User: The target is the ATP-dependent Clp protease adapter protein ClpS from Clostridium acetobutylicum: MSLKTSFDENIKQKHKIEKPKMYKVILHNDDYTTMEFVIEILINVFNKVPANAVKITFDVHKNGIGIAGVYPYDIAATKINEVKKLAYKNGYPLKLTMGEV

The starting antibody Fv, numbered sequentially along its heavy and light chains, is: VH: EVQLLESGGGLVQPGGSLRLSCAASGFPFSVSTMSWVRQAPGKGLEWVSSILSIGDMTYYADSVKGRFTISRDNSKNTLYLQMNSLRAEDTAVYYCARGPSGILYRGREKGVWGQGTTVTVSS VL: QAVLTQPASLSASPGASASLTCTLRSGISVRRINTYWYQQKPGSPPQYLLRYGPNDEKQQGSGVPSRFSGSKDASANAGILLISGLQSEDEADYYCMIAPKHKLVFGGGTKLTVL

Structure prediction before any mutation:
């Protein structure tokens, strides 16, 4: 067994043992939050490329919801809280929820 | 420095058409909501139309729906207003304005307006 | 019924304060929407002053003096522009604006006279 193979197995073994449940972060449409704000948070908080941020924002507007990303619980909760603070600072009632994948 | 410059105004007969342009510089035009706002002589401000950065999302005042079309060319940093079936009530100074949307770009919001272009609809 | 109502005129003395109101019609709550304020002097385009939000957060326009401030009166369902320490240069028309459902709505404007 090569060192590379052993290292790869240790990474997989550690990753498998610590693999958390995954949660989707859901953006909800409202009549007050601007589309530009939603695009900005998707790029800056959820690390979306601009074209994808625009598409997700359109989905939120058209379908009522959009998926901002999929993360372990603690990461999803942290990102939701970060966006809630930004929305509060800008006077937006933007709602984010999470659901187990 | 942020600049907006409107053009294309003039005198036109009722039922006529005009196309207004707004040249933009000094800000990220392609991700900004852009609006047309008009002011009739001696009157207040009246919103006309807005176009969001995605280009498919346009909004119109009821008084202009079906007659006016807002558009943009992000490659030229230019906003347009196509005005058809003009009426005497459309006589106004037309302002181009960058997003009173409250967009957050890591700093203070700067609501910028152009100098305006005058449209007169008269026989 | 107008969406936004502003008094047509207001007078105040130099050095005093002026409180300009912008009342939202029933069905739109000042507790849920940002209010934007603009100043317009004769022969000039409007200039952005400030935004005041439902959570008492505020954003001042670039170069706007701190004597301009916003607030709200939730019981009257109104946005408020306060101008303290009035100067003769503050004589102008003042417009409020809100953006429900991505559409912009302006008030009728208040002519402020500084006597």

All structures and outcomes here are computed predictions, not laboratory measurements.

The first candidate is light H102R, where His102 rests against target Met35. How does its affinity compare with the starting reference?

Reply: It is predicted to match the reference closely, so histidine stays. The arginine still touches Met35 and hydrogen-bonds to target Asn29, His61 and the backbones of Asp30 and Thr33, but these extra bonds bring no net advantage.

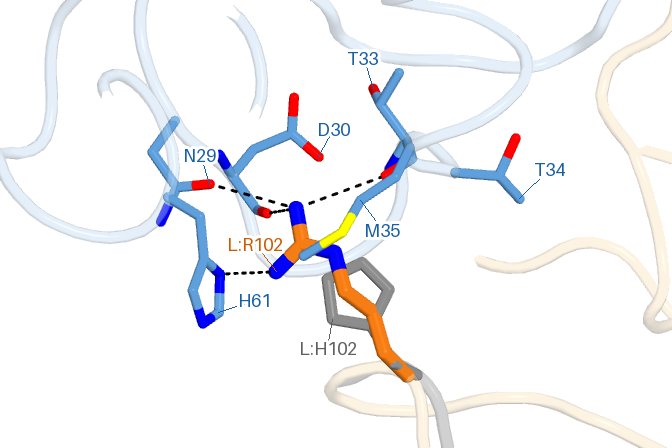
Light H102R, with the old side chain gray, the new one orange and target residues, including Asn29, Met35 and His61, blue. The close-ups each come from a single predicted structure, whose polar contacts are dashed; only those that persist from model to model count as bonds in the text.

User: Next come heavy S101N and Y105K with light K101Y and H102W. The old residues respectively touch target Thr34, graze Glu40, bond to Asp31's backbone and contact Met35. Does this candidate bind less well?

Reply: Yes, far less well in the prediction, and it is dropped. No reliable binding arrangement emerges, and the loss cannot be assigned to any single substitution.

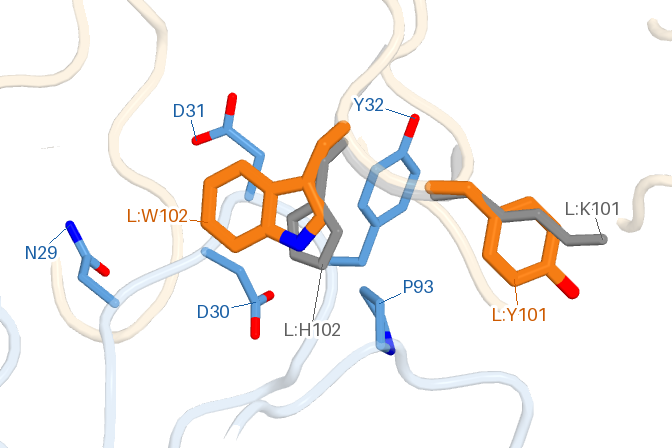
Light H102W and K101Y near target Asp31, Tyr32 and Pro93, with the old binder overlaid on the new pose.

User: Light Asn55 lies against target Tyr88 and hydrogen-bonds to its backbone. Does light N55D improve binding?

Reply: No, predicted binding is far worse, so asparagine stays. The antibody's placement becomes uncertain. Aspartate has a similar shape but is charged and cannot donate a side-chain hydrogen bond, which may suit a backbone carbonyl poorly.

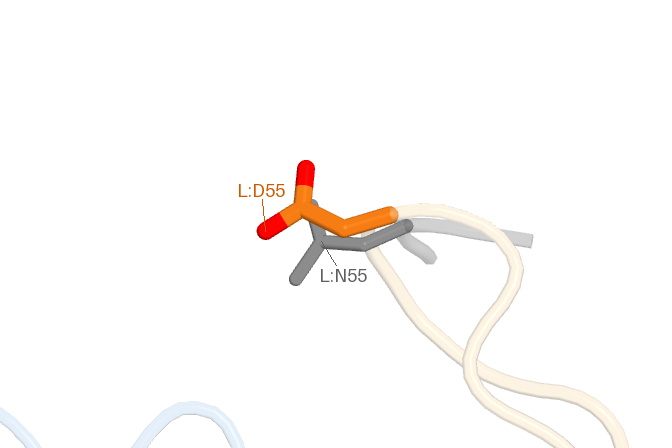
Light N55D, with the old binder overlaid on the new pose.

User: Light Ala99 only grazes target Asp31. How does light A99I compare with the reference?

Reply: It is predicted to outperform the reference and takes its place. Isoleucine brushes target Asp31 and Thr34, while light Arg51 gains packing against target Asn90. Such faint direct contact explains little; the larger side chain may instead steady its loop, CDR-L3.

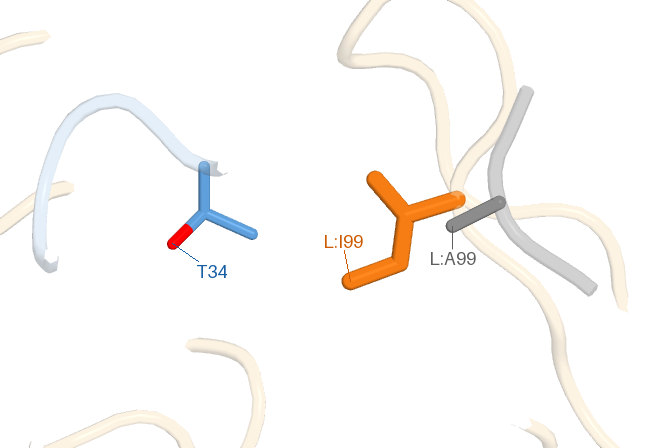
Light A99I beside target Thr34.

User: Light Gly53 has no lasting contact with the target. Does light G53Y weaken binding?

Reply: Yes, computed binding is far weaker, and glycine is kept. There is no dependable pose to inspect, but CDR-L2 may need glycine's backbone freedom or lack room for a ring.

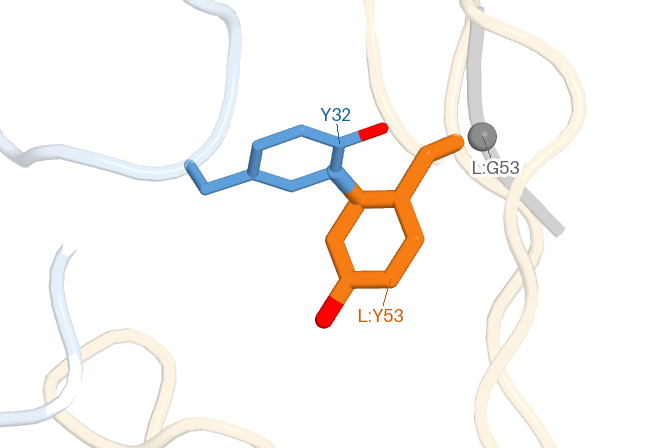
Light G53Y near target Tyr32, with the old binder overlaid on the new pose.

User: Light Arg32 leans on target Tyr32. Does light R32K help?

Reply: No, predicted binding stays about the same, and arginine remains. Lysine meets the same tyrosine, suggesting that either long, positive side chain can lie against this ring.

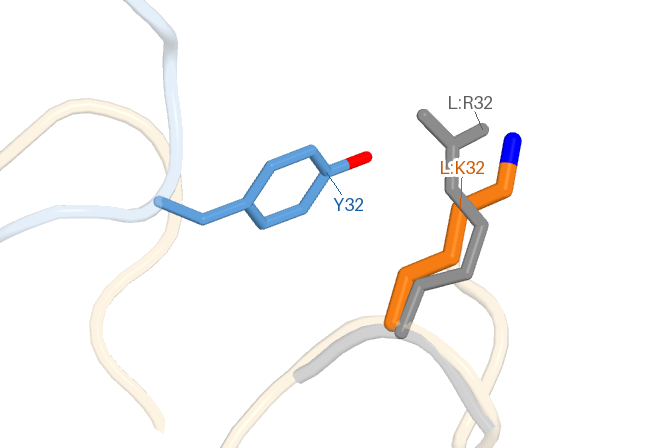
Light R32K beside target Tyr32.

User: Heavy Leu104, in CDR-H3, sits against target Glu40. How does heavy L104N compare?

Reply: Its modelled affinity is close to the reference's, so leucine stays. Asparagine only skims target Asn90, while heavy Arg106 forms salt bridges with target Glu36 and Glu40, possibly offsetting the lost packing.

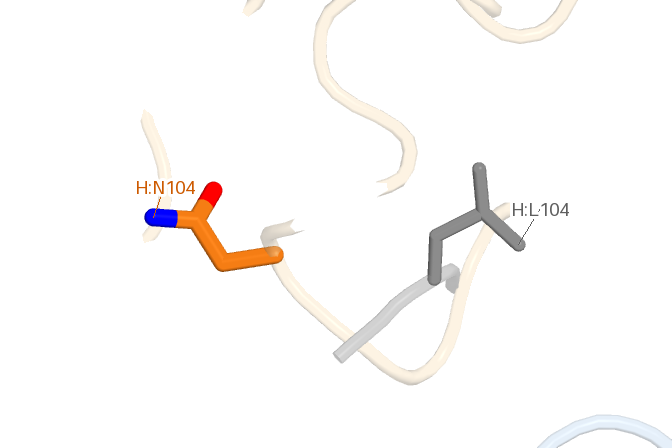
Heavy L104N, with the old binder overlaid on the new pose.

User: Consider heavy L52G, G55M and I103R with light P100Y. Heavy Leu52 contacts target Met35, heavy Gly55 has no steady partner, heavy Ile103 grazes target Glu40, and light Pro100 grazes target Asp31. Does this bind less well?

Reply: No, it is predicted to bind better, and all four substitutions enter the reference. The pose shifts, leaving the new glycine just within reach of target Glu36. Methionine covers target Pro50, Ala51 and Val54, arginine forms a salt bridge with Glu40, and tyrosine lies against Asp31 and Tyr32. Covering a hydrophobic patch and pairing opposite charges could both help, though their contributions cannot be separated.

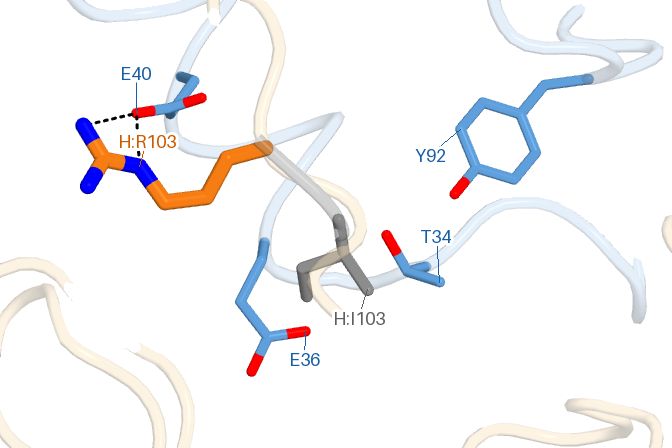
Heavy I103R among target Thr34, Glu36, Glu40 and Tyr92.

User: Heavy Leu104 now touches target Phe37, Glu40 and Leu86, light Asn55 bonds to target Tyr88, and light Glu57 touches target Lys89. Does heavy L104V with light N55S and E57F improve binding?

Reply: No, computed binding barely changes, and none is adopted. Valine keeps target Phe37 and Glu40 but misses Leu86, and phenylalanine keeps Lys89. Serine touches Tyr88 without the hydrogen bond, hinting that aspartate's earlier trouble there owes more to charge than to losing that bond.

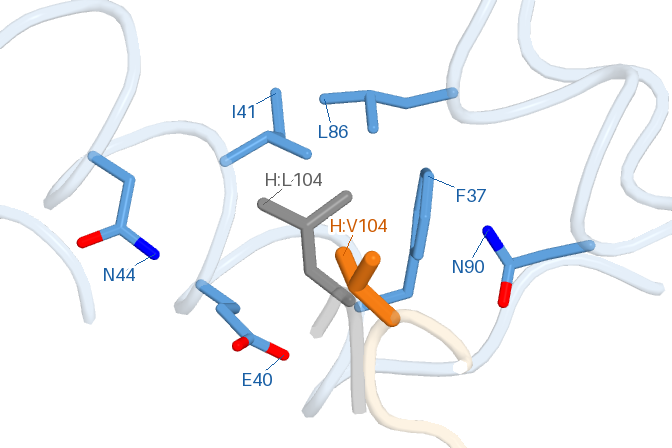
Heavy L104V near target Phe37, Glu40 and Leu86.

User: Heavy Gly102 brushes target Thr34, Glu36, Phe37 and Tyr92. Where does heavy G102V stand against the reference?

Reply: The two are predicted to be about level, so the reference holds. Valine packs against target Thr34 and Glu36, and its backbone bonds to Thr34 and Phe37. Heavy Ile54 and Met55 lose some hydrophobic contacts, which may cancel the gain.

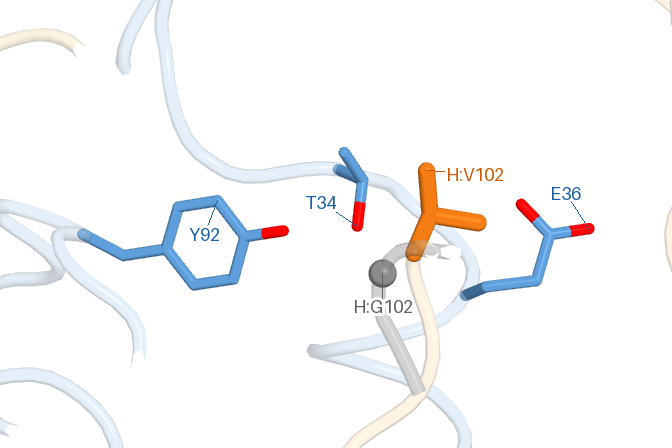
Heavy G102V beside target Thr34, Glu36 and Tyr92.

User: Light Ile28 hardly reaches target Tyr32. Does light I28V bind less well?

Reply: Probably, though the prediction leaves some doubt; isoleucine stays. Valine is just as marginal against the tyrosine, and heavy-chain packing on target Ile43, Ala51 and Val54 thins. Any effect seems indirect.

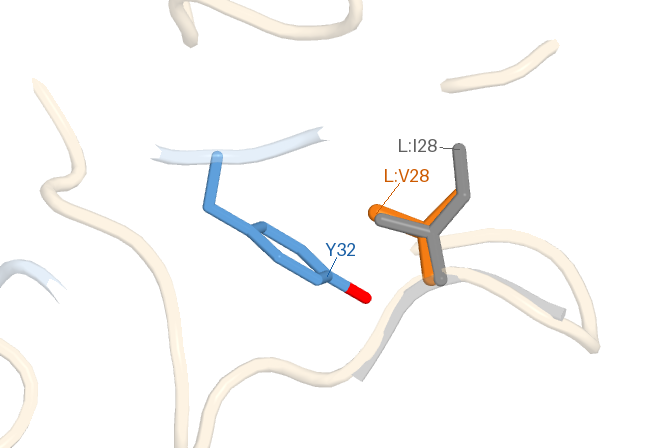
Light I28V beside target Tyr32.

User: Do heavy G102V and L104I with light S29N improve binding? The glycine skims the target around Thr34, the leucine touches Phe37, Glu40 and Leu86, and the serine grazes Tyr32.

Reply: Yes, predicted binding goes up, making this the reference. Valine rests on target Thr34 and Glu36, isoleucine preserves leucine's contacts, and light Asn29 makes a backbone hydrogen bond to target Tyr32. Since heavy G102V alone is neutral, the gain presumably needs one or both of its companions.

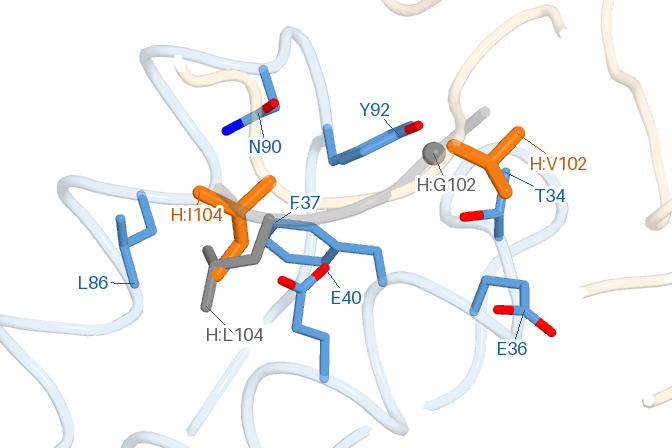
Heavy L104I and G102V near target Thr34, Glu36, Phe37, Glu40 and Leu86.

User: Light Asn34 hydrogen-bonds to the backbone of target Asn90. How does light N34Y compare?

Reply: It falls far short in predicted affinity and is discarded. Tyrosine still bonds to target Asn90, but no longer to its backbone. Heavy Val102 loses target Thr34 and Glu36, and heavy Ile104 loses target Leu86, so the bulky ring may pry the neighbouring interface out of position.

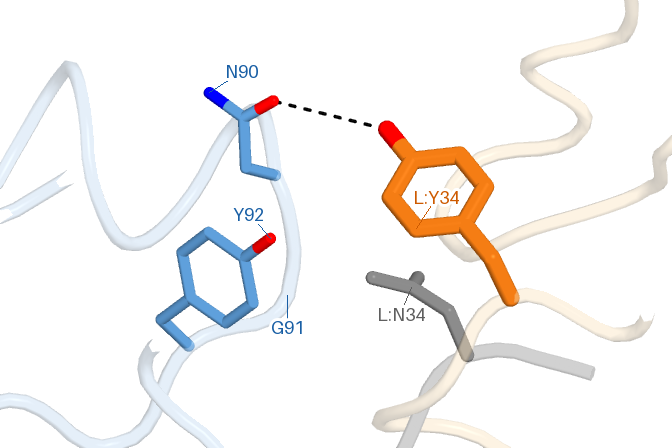
Light N34Y beside target Asn90, Gly91 and Tyr92.

User: Take light R32I, E57N and Y100H. The arginine touches target Tyr32 and Pro93, the glutamate bonds to Gly91's backbone, and the tyrosine touches Asp31 and Tyr32. Is binding weaker?

Reply: Yes, it is predicted to be weaker, so the reference stands. Isoleucine loses target Pro93 and histidine loses Asp31, while asparagine touches Gly91 and bonds to Lys89's backbone. Reduced coverage around target Tyr32 is a plausible cause, but no substitution is isolated.

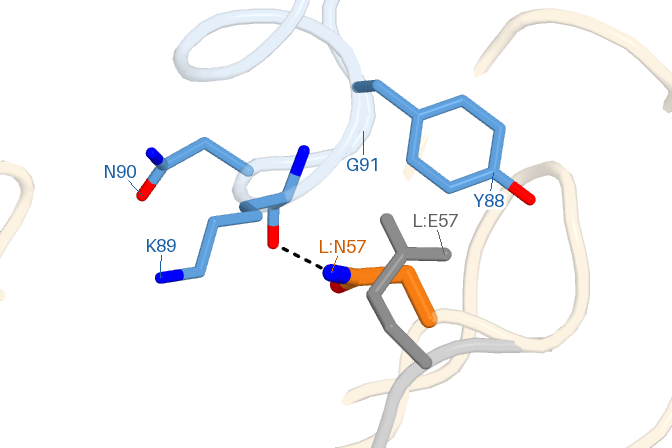
Light E57N near target Tyr88, Lys89, Asn90 and Gly91.

User: Heavy Met57 touches target Ile39, Val54 and Phe58, heavy Val102 touches target Thr34 and Glu36, and heavy Tyr105 has no stable partner. Do heavy M57F, V102W and Y105H help?

Reply: No, modelled binding is worse, and all are left out. Phenylalanine adds target Met35, tryptophan adds backbone bonds to Thr34 and Phe37, and histidine grazes Asn90. Elsewhere, heavy Met55 loses target Ala51 and light Asn29 loses its bond to target Tyr32. The larger rings may fit locally at their neighbours' expense.

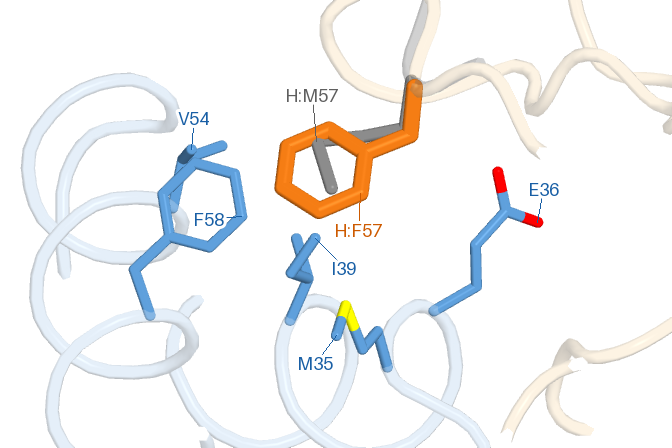
Heavy M57F among target Met35, Ile39, Val54 and Phe58.

User: Light His102 now contacts target Thr34 and Met35 and hydrogen-bonds to His61. How does light H102D compare?

Reply: It far outperforms the reference in predicted affinity and replaces it. Aspartate touches target Met35 and hydrogen-bonds to its backbone. Met35 begins a helix, where exposed backbone NH groups welcome a negative charge. This capping is a likely explanation, and something the earlier arginine cannot offer despite its other bonds.

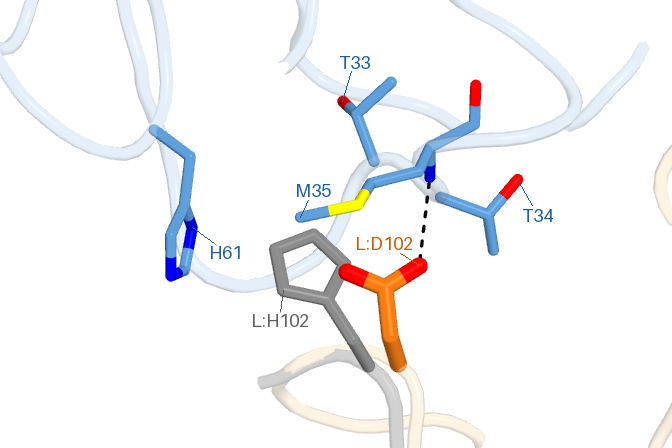
Light H102D beside target Thr33, Thr34, Met35 and His61.

User: Heavy Arg103 pairs with target Glu40, heavy Tyr105 now touches target Glu40 and Asn44, and light Lys101 bonds backbone to backbone with target Asp31. Do heavy R103N and Y105K with light K101R weaken binding?

Reply: No, the candidate is expected to bind about as well, leaving the reference unchanged. Asparagine loses steady contact, lysine hydrogen-bonds to target Asn44, and light Arg101 adds a salt bridge to target Asp31 while keeping the backbone bond. The new charge pair may compensate for the lost one.

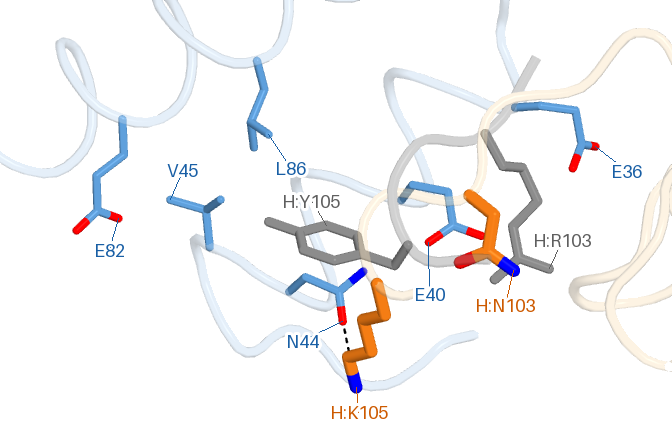
Heavy Y105K and R103N near target Glu36, Glu40 and Asn44.

User: Light Pro54 rests on target Gly91. Does light P54S strengthen binding?

Reply: No, predicted binding is about the same, and proline stays. Serine keeps the contact and adds a hydrogen bond to the backbone of target Gly91, which may merely replace a bond to water.

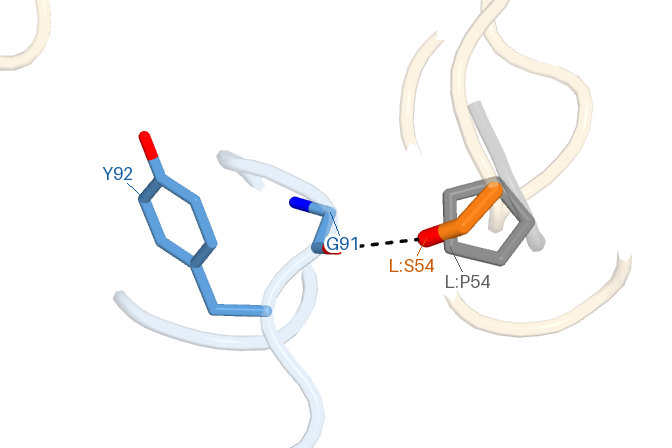
Light P54S beside target Gly91 and Tyr92.

User: Which design is best overall, and what does this target want?

Reply: The best is the reference established by light H102D, predicted to bind far better than the start. It carries heavy L52G, G55M, G102V, I103R and L104I, with light S29N, A99I, P100Y and H102D: VH: EVQLLESGGGLVQPGGSLRLSCAASGFPFSVSTMSWVRQAPGKGLEWVSSIGSIMDMTYYADSVKGRFTISRDNSKNTLYLQMNSLRAEDTAVYYCARGPSVRIYRGREKGVWGQGTTVTVSS VL: QAVLTQPASLSASPGASASLTCTLRSGINVRRINTYWYQQKPGSPPQYLLRYGPNDEKQQGSGVPSRFSGSKDASANAGILLISGLQSEDEADYYCMIIYKDKLVFGGGTKLTVL

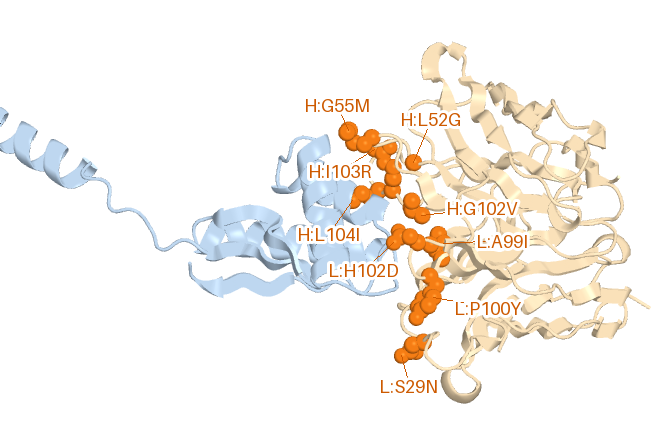
The whole final complex, with the target pale blue, the binder pale orange and side chains that differ from the start as orange spheres.

On the heavy chain, the predictions favor hydrophobic side chains at 54, 55 and 57, covering the target's helical surface from Ile39 and Ile43 to Val54 and Phe58. They also favor branched residues at heavy 102 and 104, against target Thr34, Glu36, Phe37 and Leu86. Heavy Arg103 pairs with target Glu40 but appears replaceable. The heavy-chain gains all come in combinations, so individual preferences remain tentative.

On the light chain, the clearest preferences are aspartate at 102, facing the backbone of target Met35, and isoleucine at 99. Light Asn34 and Asn55 suit the backbones of target Asn90 and Tyr88, while light Asn29, Arg32 and Tyr100 surround target Tyr32.

The predictions argue against tyrosine at light 34 or 53 and aspartate at light 55. Less conclusively, they disfavor large rings at heavy 57 and 102 together, and trimming the side chains around target Tyr32. An added contact appears most useful when the rest of the interface stays seated.